# Designing a minibinder for DarP

The target is the dual-action ribosomal maturation protein DarP from Gammaproteobacteria.

Target sequence: MHKQPDPAPEQENDEGPSKSQLKREAHALLELGRTLVELPEGRLAALPLDDKLRDAVQLARRIHARSGRKRQIQYIGKLLRNGDPQPVIDALAAIQQEDRRAARAFHQLEDWRERFIHEGDDAVGDWLAQYPDSDRQHLRQLIRQAQKDYRENRTKGPRALFRFLREVAASHTADEP

Starting binder: MSKLSEEDREFLEVNPFPAIAAAQERNRKKGKKGSPKVTFSDLIEAIYEGQQEQEKAAKEAAQ

Backbone model:
């Protein structure tokens, strides 16, 4: 006794990936290969690529003809498919997370600058609680100049203030557990 | 003042891994905790979803 199912989905099978899934996989491998070829040299050197994959990426970086470069990227995609792309993905994701952390730190400093411009000296105590080694007199001088320049729609003071905050924060972050 | 905002945009636009970033954001929205690893499957799905959104936007812009 076999139950007659309702109209089955057009692609009900358990055998393996559909044509659509294979195309999506191939496209993802091409995107990954393109990412590797477009990396700055220093970041590429730090990635855990085997010699064959590394040589293929380095060759693609030297090809200037559009069609030849595209063919080399397709070959890189094939190497990733035949190997294991996960270690490369893990390394790229770690770099992206570090870049995202740096961007957040930059925005926090931007928020401090805006707070100093709006609140003036009233915010200095809060800053010194977090960055106690800061030069308080220099900071107050920079805040006053930034406030004056901000009112006159000039950027020199706000930029100088931000540069100071960034330098203080950069020297401090190595100390936090 | 508005030029400091442009500097921030330029800094953020130096993210060369848009597919990886999309996969990380997709995983964050799904509530993956601890070590939200981006698998190859996650990458495939993130790229596919981005393509579908692009095609939808292009159709709407053409009308």
């Amino acid at each position: 006794m076999h139950k007659q199912p309702d109209p089955a989905p057009e692609q009900e099978n358990d055998e393996g990936p559909s044509k659509s899934q294979l195309k999506r996989e191939a496209h993802a491998l091409l995107e990954l290969g393109r990412t590797l070829v477009e990396l700055p040299e220093g970041r590429l050197a730090a990635l855990p690529l085997d010699d064959k994959l590394r040589d293929a990426v380095q060759l693609a970086r030297r090809i200037h003809a559009r069609s030849g470069r595209k063919r080399q990227i397709q070959y890189i995609g094939k190497l990733l498919r035949n190997g294991d792309p996960q270690p490369v993905i893990d390394a790229l994701a770690a770099i992206q997370q570090e870049d995202r952390r740096a961007a957040r730190a930059f925005h926090q400093l931007e928020d401090w600058r805006e707070r100093f411009i709006h609140e003036g000296d009233d915010a200095v105590g809060d800053w010194l609680a977090q960055y106690p080694d800061s030069d308080r007199q220099h900071l107050r001088q920079l805040i006053r100049q930034a406030q004056k320049d901000y009112r006159e729609n000039r950027t020199k003071g706000p930029r100088a203030l931000f540069r100071f905050l960034r330098e203080v924060a950069a020297s401090h972050t190595a100390d936090e557990p | 003042m508005s030029k400091l905002s442009e500097e921030d945009r330029e800094f953020l636009e130096v993210n060369p891994f848009p597919a990886i970033a999309a996969a990380q954001e997709r995983n964050r929205k799904k509530g993956k905790k601890g070590s939200p690893k981006v698998t190859f499957s996650d990458l495939i799905e993130a790229i596919y979803e981005g393509q579908q959104e692009q095609e939808k936007a292009a159709k709407e812009a053409a009308q």

Every structure here is modelled and every verdict on binding is a prediction drawn from those models, with nothing measured.

## Binder helix 2 and its neighbours

Does F17V/T39S improve on the baseline, the best binder so far and for now the starting design? No, predicted binding is worse. In helix 2, the binder's F17 lies against target T35, L39, L92, I95 and Q96. Valine keeps T35 and Q96 and adds a backbone hydrogen bond to Q96, but misses the hydrophobic residues. Loop position 39 only grazes target Q86 either way, so the missing ring is the likelier cause.

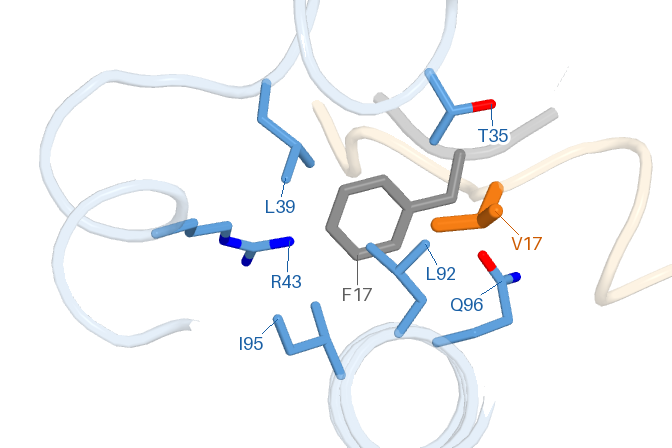
F17V beside target T35, L39, L92, I95 and Q96, with the old side chain gray, the new one orange and target residues blue. Here and below, any dashes link polar atoms that lie close in one sampled model; the discussion ignores those that don't recur across predictions.

Suppose someone calls F17Y/E45D a better binder than the baseline: would you agree? You should disagree, as the prediction is about equal. Tyrosine keeps the ring's contacts, and its hydroxyl hydrogen-bonds to target R43. In helix 3, the shorter D45 loses the salt bridge to target R24, and the binder settles differently. The gain and loss may cancel.

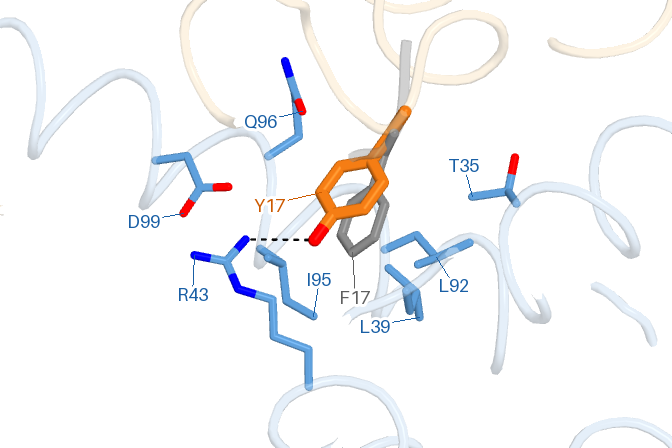
F17Y among target T35, L39, R43, L92, I95 and Q96.

If we swap in F17K/I44Q, does the binder hold on any differently? Yes, its predicted hold is far weaker, and no reliable placement emerges. The binder's I44, in helix 3, normally rests against target R24, E25 and A28. Both changes put polar groups where hydrophobic side chains covered the target, probably a poor exchange.

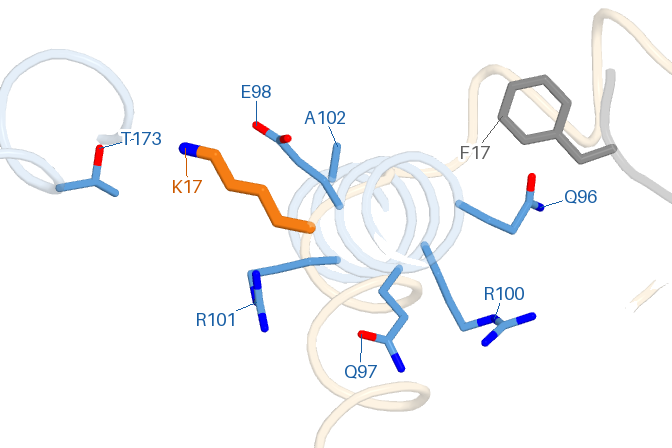
F17K, with the variant laid onto the baseline's pose, near target Q96, Q97, R100 and R101.

Does D8E/A21E improve binding? No, it is predicted to be roughly neutral. In helix 2, E21 turns alanine's glancing contacts into packing against target Q96 and a salt bridge with target R100. In helix 1, E8 gives up aspartate's contact with target F106. An exposed salt bridge competes with water, which may limit its worth.

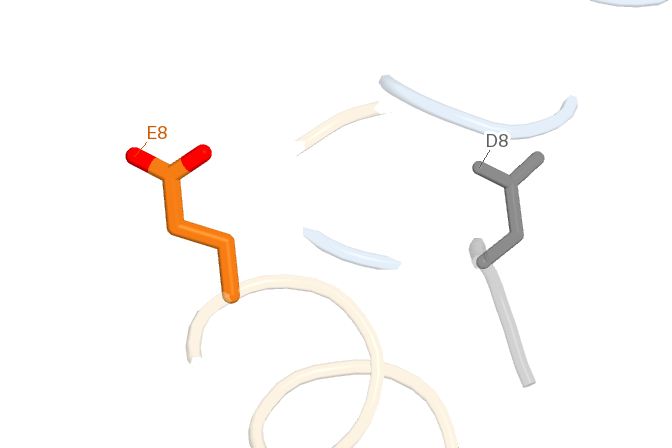
D8E, with the old binder laid onto the new pose and no target residue close enough to draw.

Would you agree that I20T/L43F binds better than the baseline? The prediction disagrees: it is far worse, with no dependable bound arrangement. The binder's I20, in helix 2, meets target L92 and A93, while its L43, in helix 3, meets target I89. Threonine is smaller and more polar, and phenylalanine bulkier, so either could spoil this hydrophobic fit.

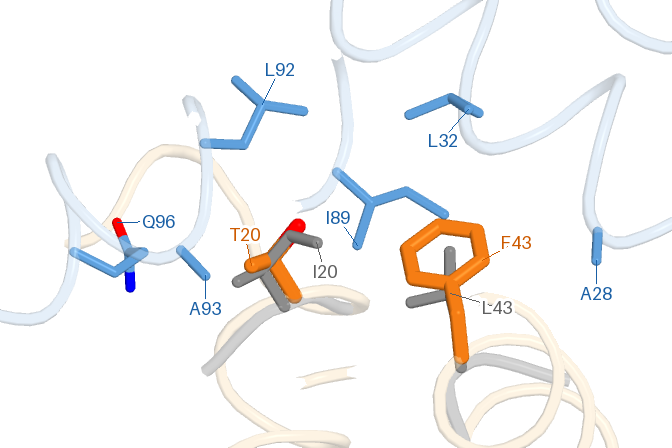
I20T and L43F near target A28, L32, I89, L92 and A93.

## Binder helix 1 and the two longer contact helices

With D8E/F11E/N15D, does the hold on the target change? Not really, it is computed to be much as before. E8 now forms a salt bridge with target R166 instead of touching F106. F11 in helix 1 only brushed target A102, and glutamate finds no steady partner there. Loop position 15 stays in faint contact with target Q96. These fringe positions seem to accept acidic residues.

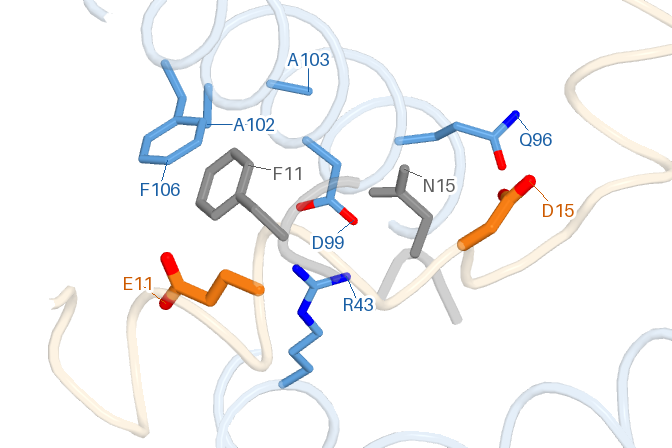
N15D and F11E near target Q96, D99, A102, A103 and F106.

Does F17H/F40A/L43D strengthen binding? No, predicted binding is far worse, and the model cannot place the binder with confidence. The binder's F40, in helix 3, normally covers target L29, P85 and I89. Alanine removes that ring, histidine makes position 17 more polar, and aspartate puts a charge where leucine met target I89. Any of these could be responsible.

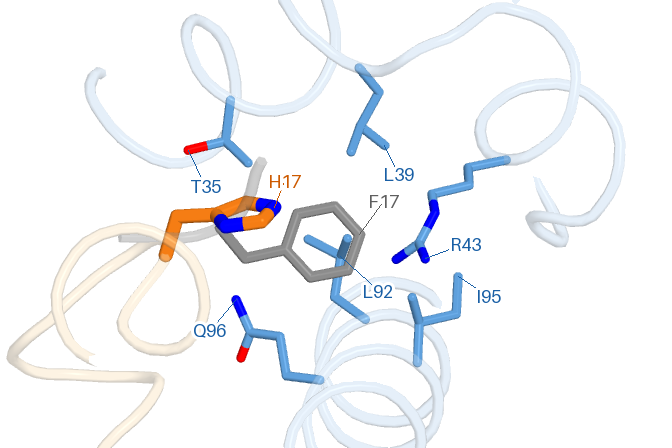
F17H beside target T35, L39, L92, I95 and Q96.

Someone claims that I20T/Q24R/I44F beats the baseline: agree or disagree? Disagree, since it is predicted to be far worse and has no trustworthy docking. The binder's Q24, in helix 2, hydrogen-bonds to target R100 and the backbone of A93, and arginine could repel R100. Threonine again thins the hydrophobic contact at 20, while a ring at 44 may crowd target A28.

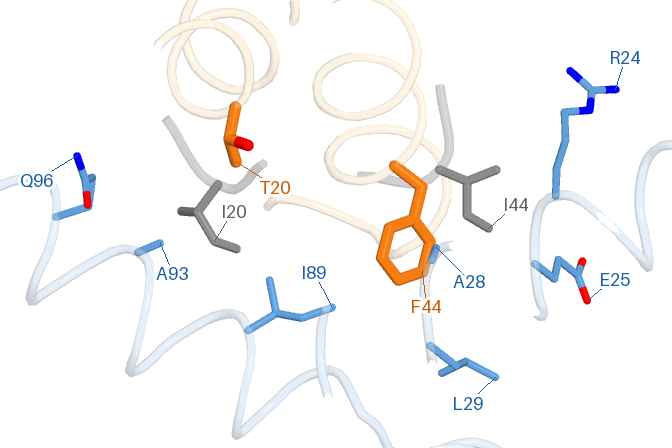
I44F and I20T, laid onto the baseline's pose, near target R24, E25, A28, A93 and Q96.

If we swap in D8W/P16M, does the binder grip differently? Not really, the predicted grip is about the same, although the binder repositions. W8 leaves target F106 for L39, P40, R43 and I95, and hydrogen-bonds to D99. M16, at the start of helix 2, reaches target E31, L32 and T35, where proline made little contact. Binder L12 and I47 lose target A103 and E31 respectively, which may offset the new packing.

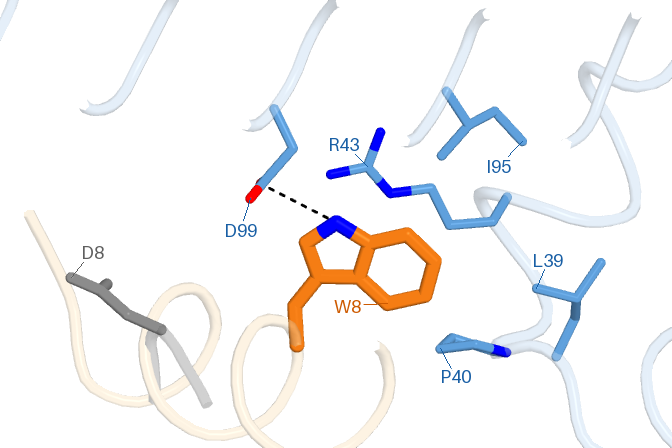
D8W near target L39, P40, R43, I95 and D99, with the old binder laid onto the new pose.

Does K3E/F17Q/E45K improve binding? No, the prediction is far worse, with no convincing complex. The binder's K3, in a loop, has no steady target contact to lose. Glutamine, however, replaces the hydrophobic ring at 17, and lysine at 45 brings positive charge to the site that paired with target R24. Both are plausible causes.

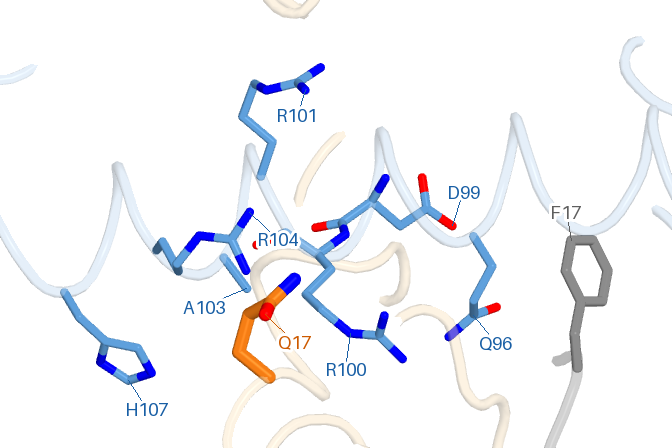
F17Q, with the variant laid onto the baseline's pose, near target Q96, D99, R100 and A103.

Would you accept that L43R/E45D/Y48H is the better binder? The prediction says otherwise: it is far worse, and its placement is uncertain. All three changes lie in helix 3. Arginine brings charge toward target I89, and histidine shrinks the ring that lay against target R24. E45D appeared earlier in a neutral variant, so suspicion falls mainly on the other two.

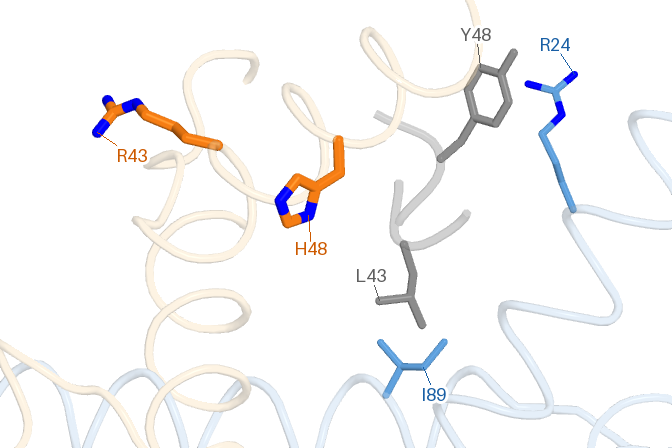
L43R and Y48H, laid onto the baseline's pose, near target R24 and I89.

## The binder's loops and the helices they join

If we swap in E13R/P36N, does the hold change? Yes, it is predicted to hold better, and this variant becomes the baseline. Neither original residue had a steady target contact. Now R13, in helix 1, grazes target D99, and N36, in a loop, grazes target Q97 and R100. The binder shifts, and its D8 and L12 leave target F106 and A103. Such light new contacts do not explain the gain, though charge or loop flexibility may contribute.

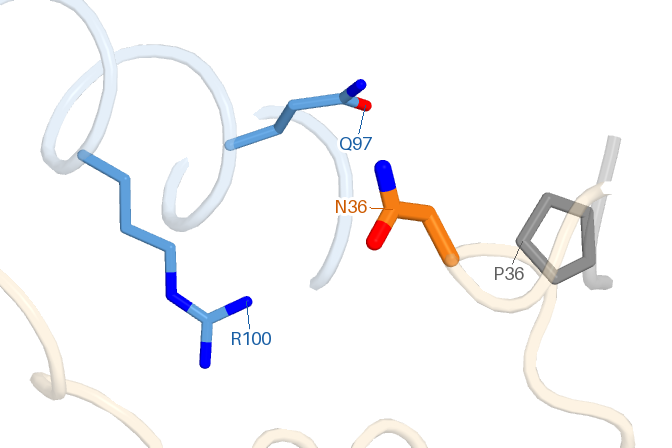
P36N near target Q97 and R100, with the old binder laid onto the new pose.

Does N15W/F17L improve on this new baseline? No, predicted binding is far worse. The binder's N15 now hydrogen-bonds to target R100, whereas tryptophan merely skims target E38 as the binder moves. Like valine, leucine at 17 keeps target T35 and Q96 but loses L39, L92 and I95. Hydrophobicity without the ring's shape appears insufficient, although the lost hydrogen bond may share the blame.

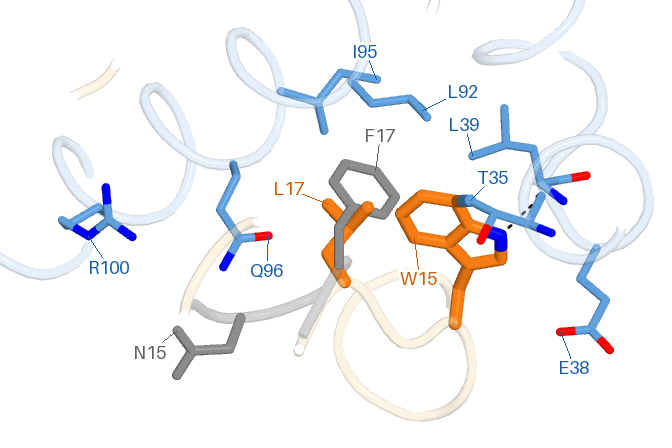
F17L and N15W among target T35, E38, L39, L92, I95, Q96 and R100.

Suppose V14Q/I20W/Y48E is called a better binder: do you agree? Disagree, as it is predicted to be far worse, with no credible bound position. The binder's loop residue V14 rested against target R100. Tryptophan may be too large for isoleucine's place beside target L92 and A93, and glutamate removes the ring beside target R24, despite offering an opposite charge. Their effects cannot be separated.

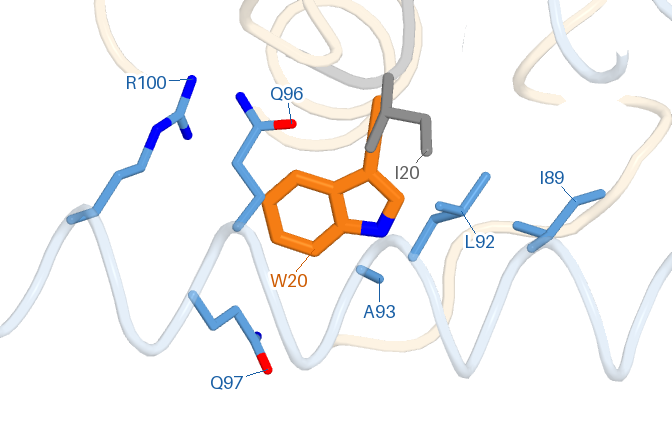
I20W near target I89, L92, A93 and Q96.

## Binder helix 3 and its surroundings

With E10D/F40M/Y48F, does the binder hold on differently? Yes, its modelled hold is far weaker. D10, in helix 1, loses glutamate's hydrogen bond to target H107. M40 still reaches target L29, P85 and I89, and F48 still meets target R24, but binder L43 and Q51 lose contact with target L32 and H27 respectively. So much is preserved that the contacts only partly explain the drop.

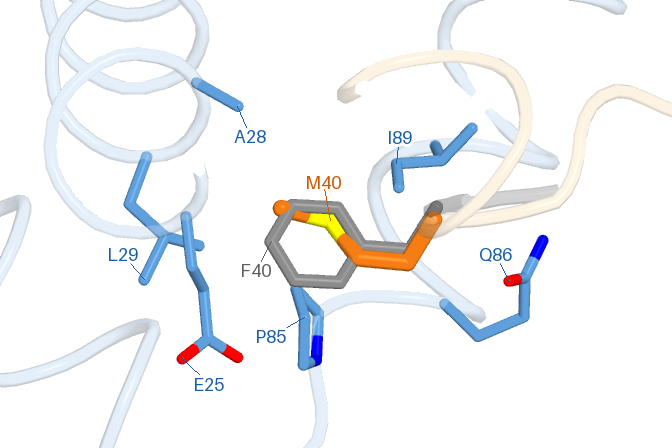
F40M among target E25, A28, L29, P85, Q86 and I89.

Does R13F/F40E/I44V improve binding? No, it is predicted to be far worse. F13 loses the faint contact with target D99, while V44 keeps isoleucine's partners. E40 retains target I89 and the backbone hydrogen bond to Q86, but loses E25, L29 and P85 as the binder shifts. A charge in this largely hydrophobic site is the likeliest problem.

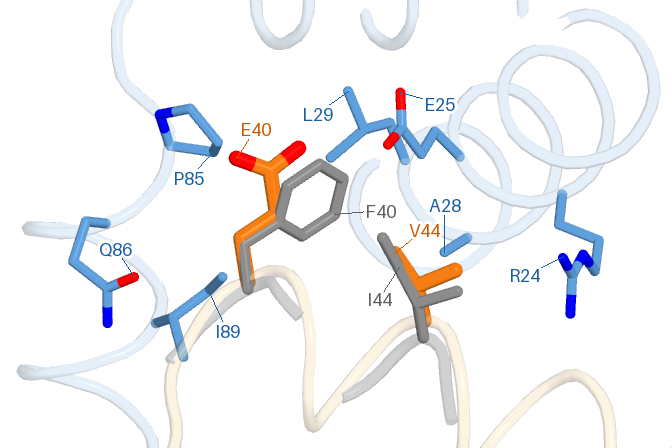
F40E and I44V near target R24, E25, A28, L29, P85 and I89.

Would you agree that A21S/Y48M outdoes the baseline? The prediction disagrees, and finds it binds worse. S21 gains hydrogen bonds to target Q96 and R100, and M48 still touches target R24, so the contacts give no clear explanation. A flat tyrosine may suit arginine better than flexible methionine does, or serine may make helix 2 less stable than alanine does.

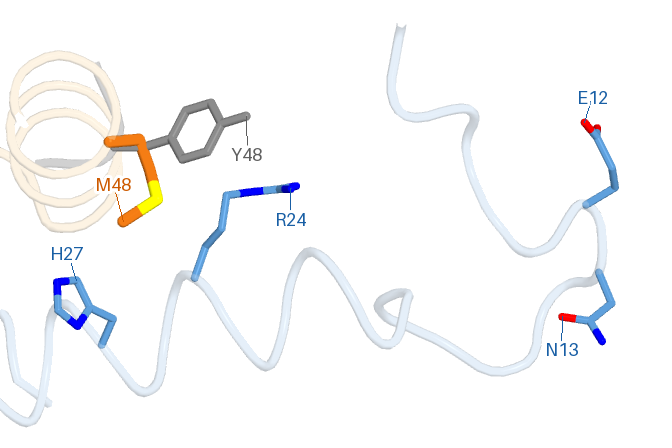
Y48M near target R24 and H27.

If we swap in P16V/K37R/I44V, does the hold change? Yes, the binder is predicted to hold on better, and these changes are kept. As the binder resettles, position 16 moves from target Q96 to E31, L32 and T35. Loop residue R37 keeps lysine's salt bridge with target D90 and adds contact with Q86, while V44 still meets target R24, E25 and A28. Binder F11 also gains target L39, and I20 gains Q96. Broader packing may explain the gain, but no single change can take the credit.

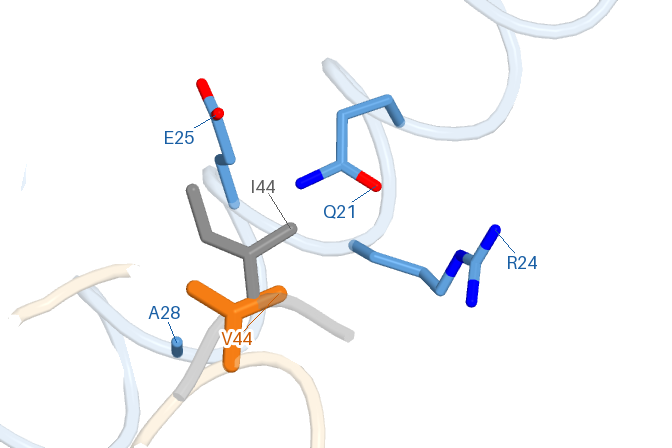
I44V beside target Q21, R24, E25 and A28.

## The whole interface

The best design overall carries E13R/P16V/P36N/K37R/I44V. It is predicted to bind far better than the starting design, with a confidently modelled interface.

Final binder: MSKLSEEDREFLRVNVFPAIAAAQERNRKKGKKGSNRVTFSDLVEAIYEGQQEQEKAAKEAAQ

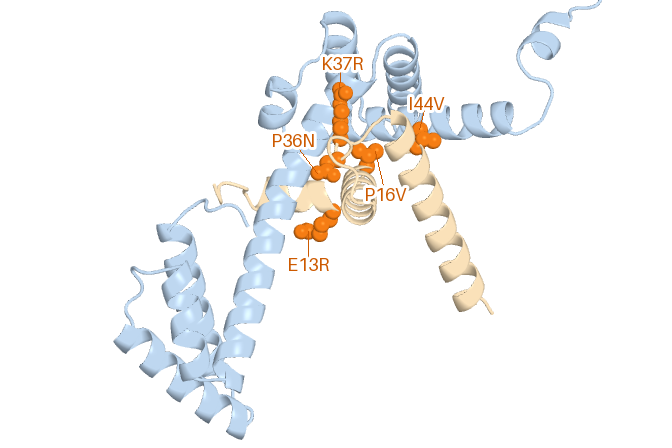
The final complex, with the target pale blue, the binder pale orange and side chains that differ from the start shown as orange spheres.

The predictions favor a hydrophobic core built from binder helices 2 and 3, though every variant combines changes, so preferences at single positions are inferences. Position 17 appears to want a phenylalanine or tyrosine ring against target L92, I95 and Q96. Position 40 favors phenylalanine over target L29, P85 and I89. Medium aliphatic side chains suit the rest: I20 beside target L92 and A93, L43 beside target L32 and I89, and valine or isoleucine at 44 beside target A28. V16 extends this surface toward target L32 and T35.

Around that core, the favored design sets binder Y48 and E45 against target R24, and binder Q51 against target H27. Binder R37 pairs with target D90, and the binder backbone at 38 and 40 hydrogen-bonds to target Q86. Binder R13 and N36 arrive together with a predicted gain, for unclear reasons, while position 8 tolerates quite different side chains.

The models argue against charged or strongly polar residues in the core, smaller or aliphatic replacements for the rings at 17 and 40, bulky rings at 20, 43 and 44, and replacing Y48. Extra hydrogen bonds or salt bridges at the rim do not reliably improve predicted binding, so the core's fit comes first.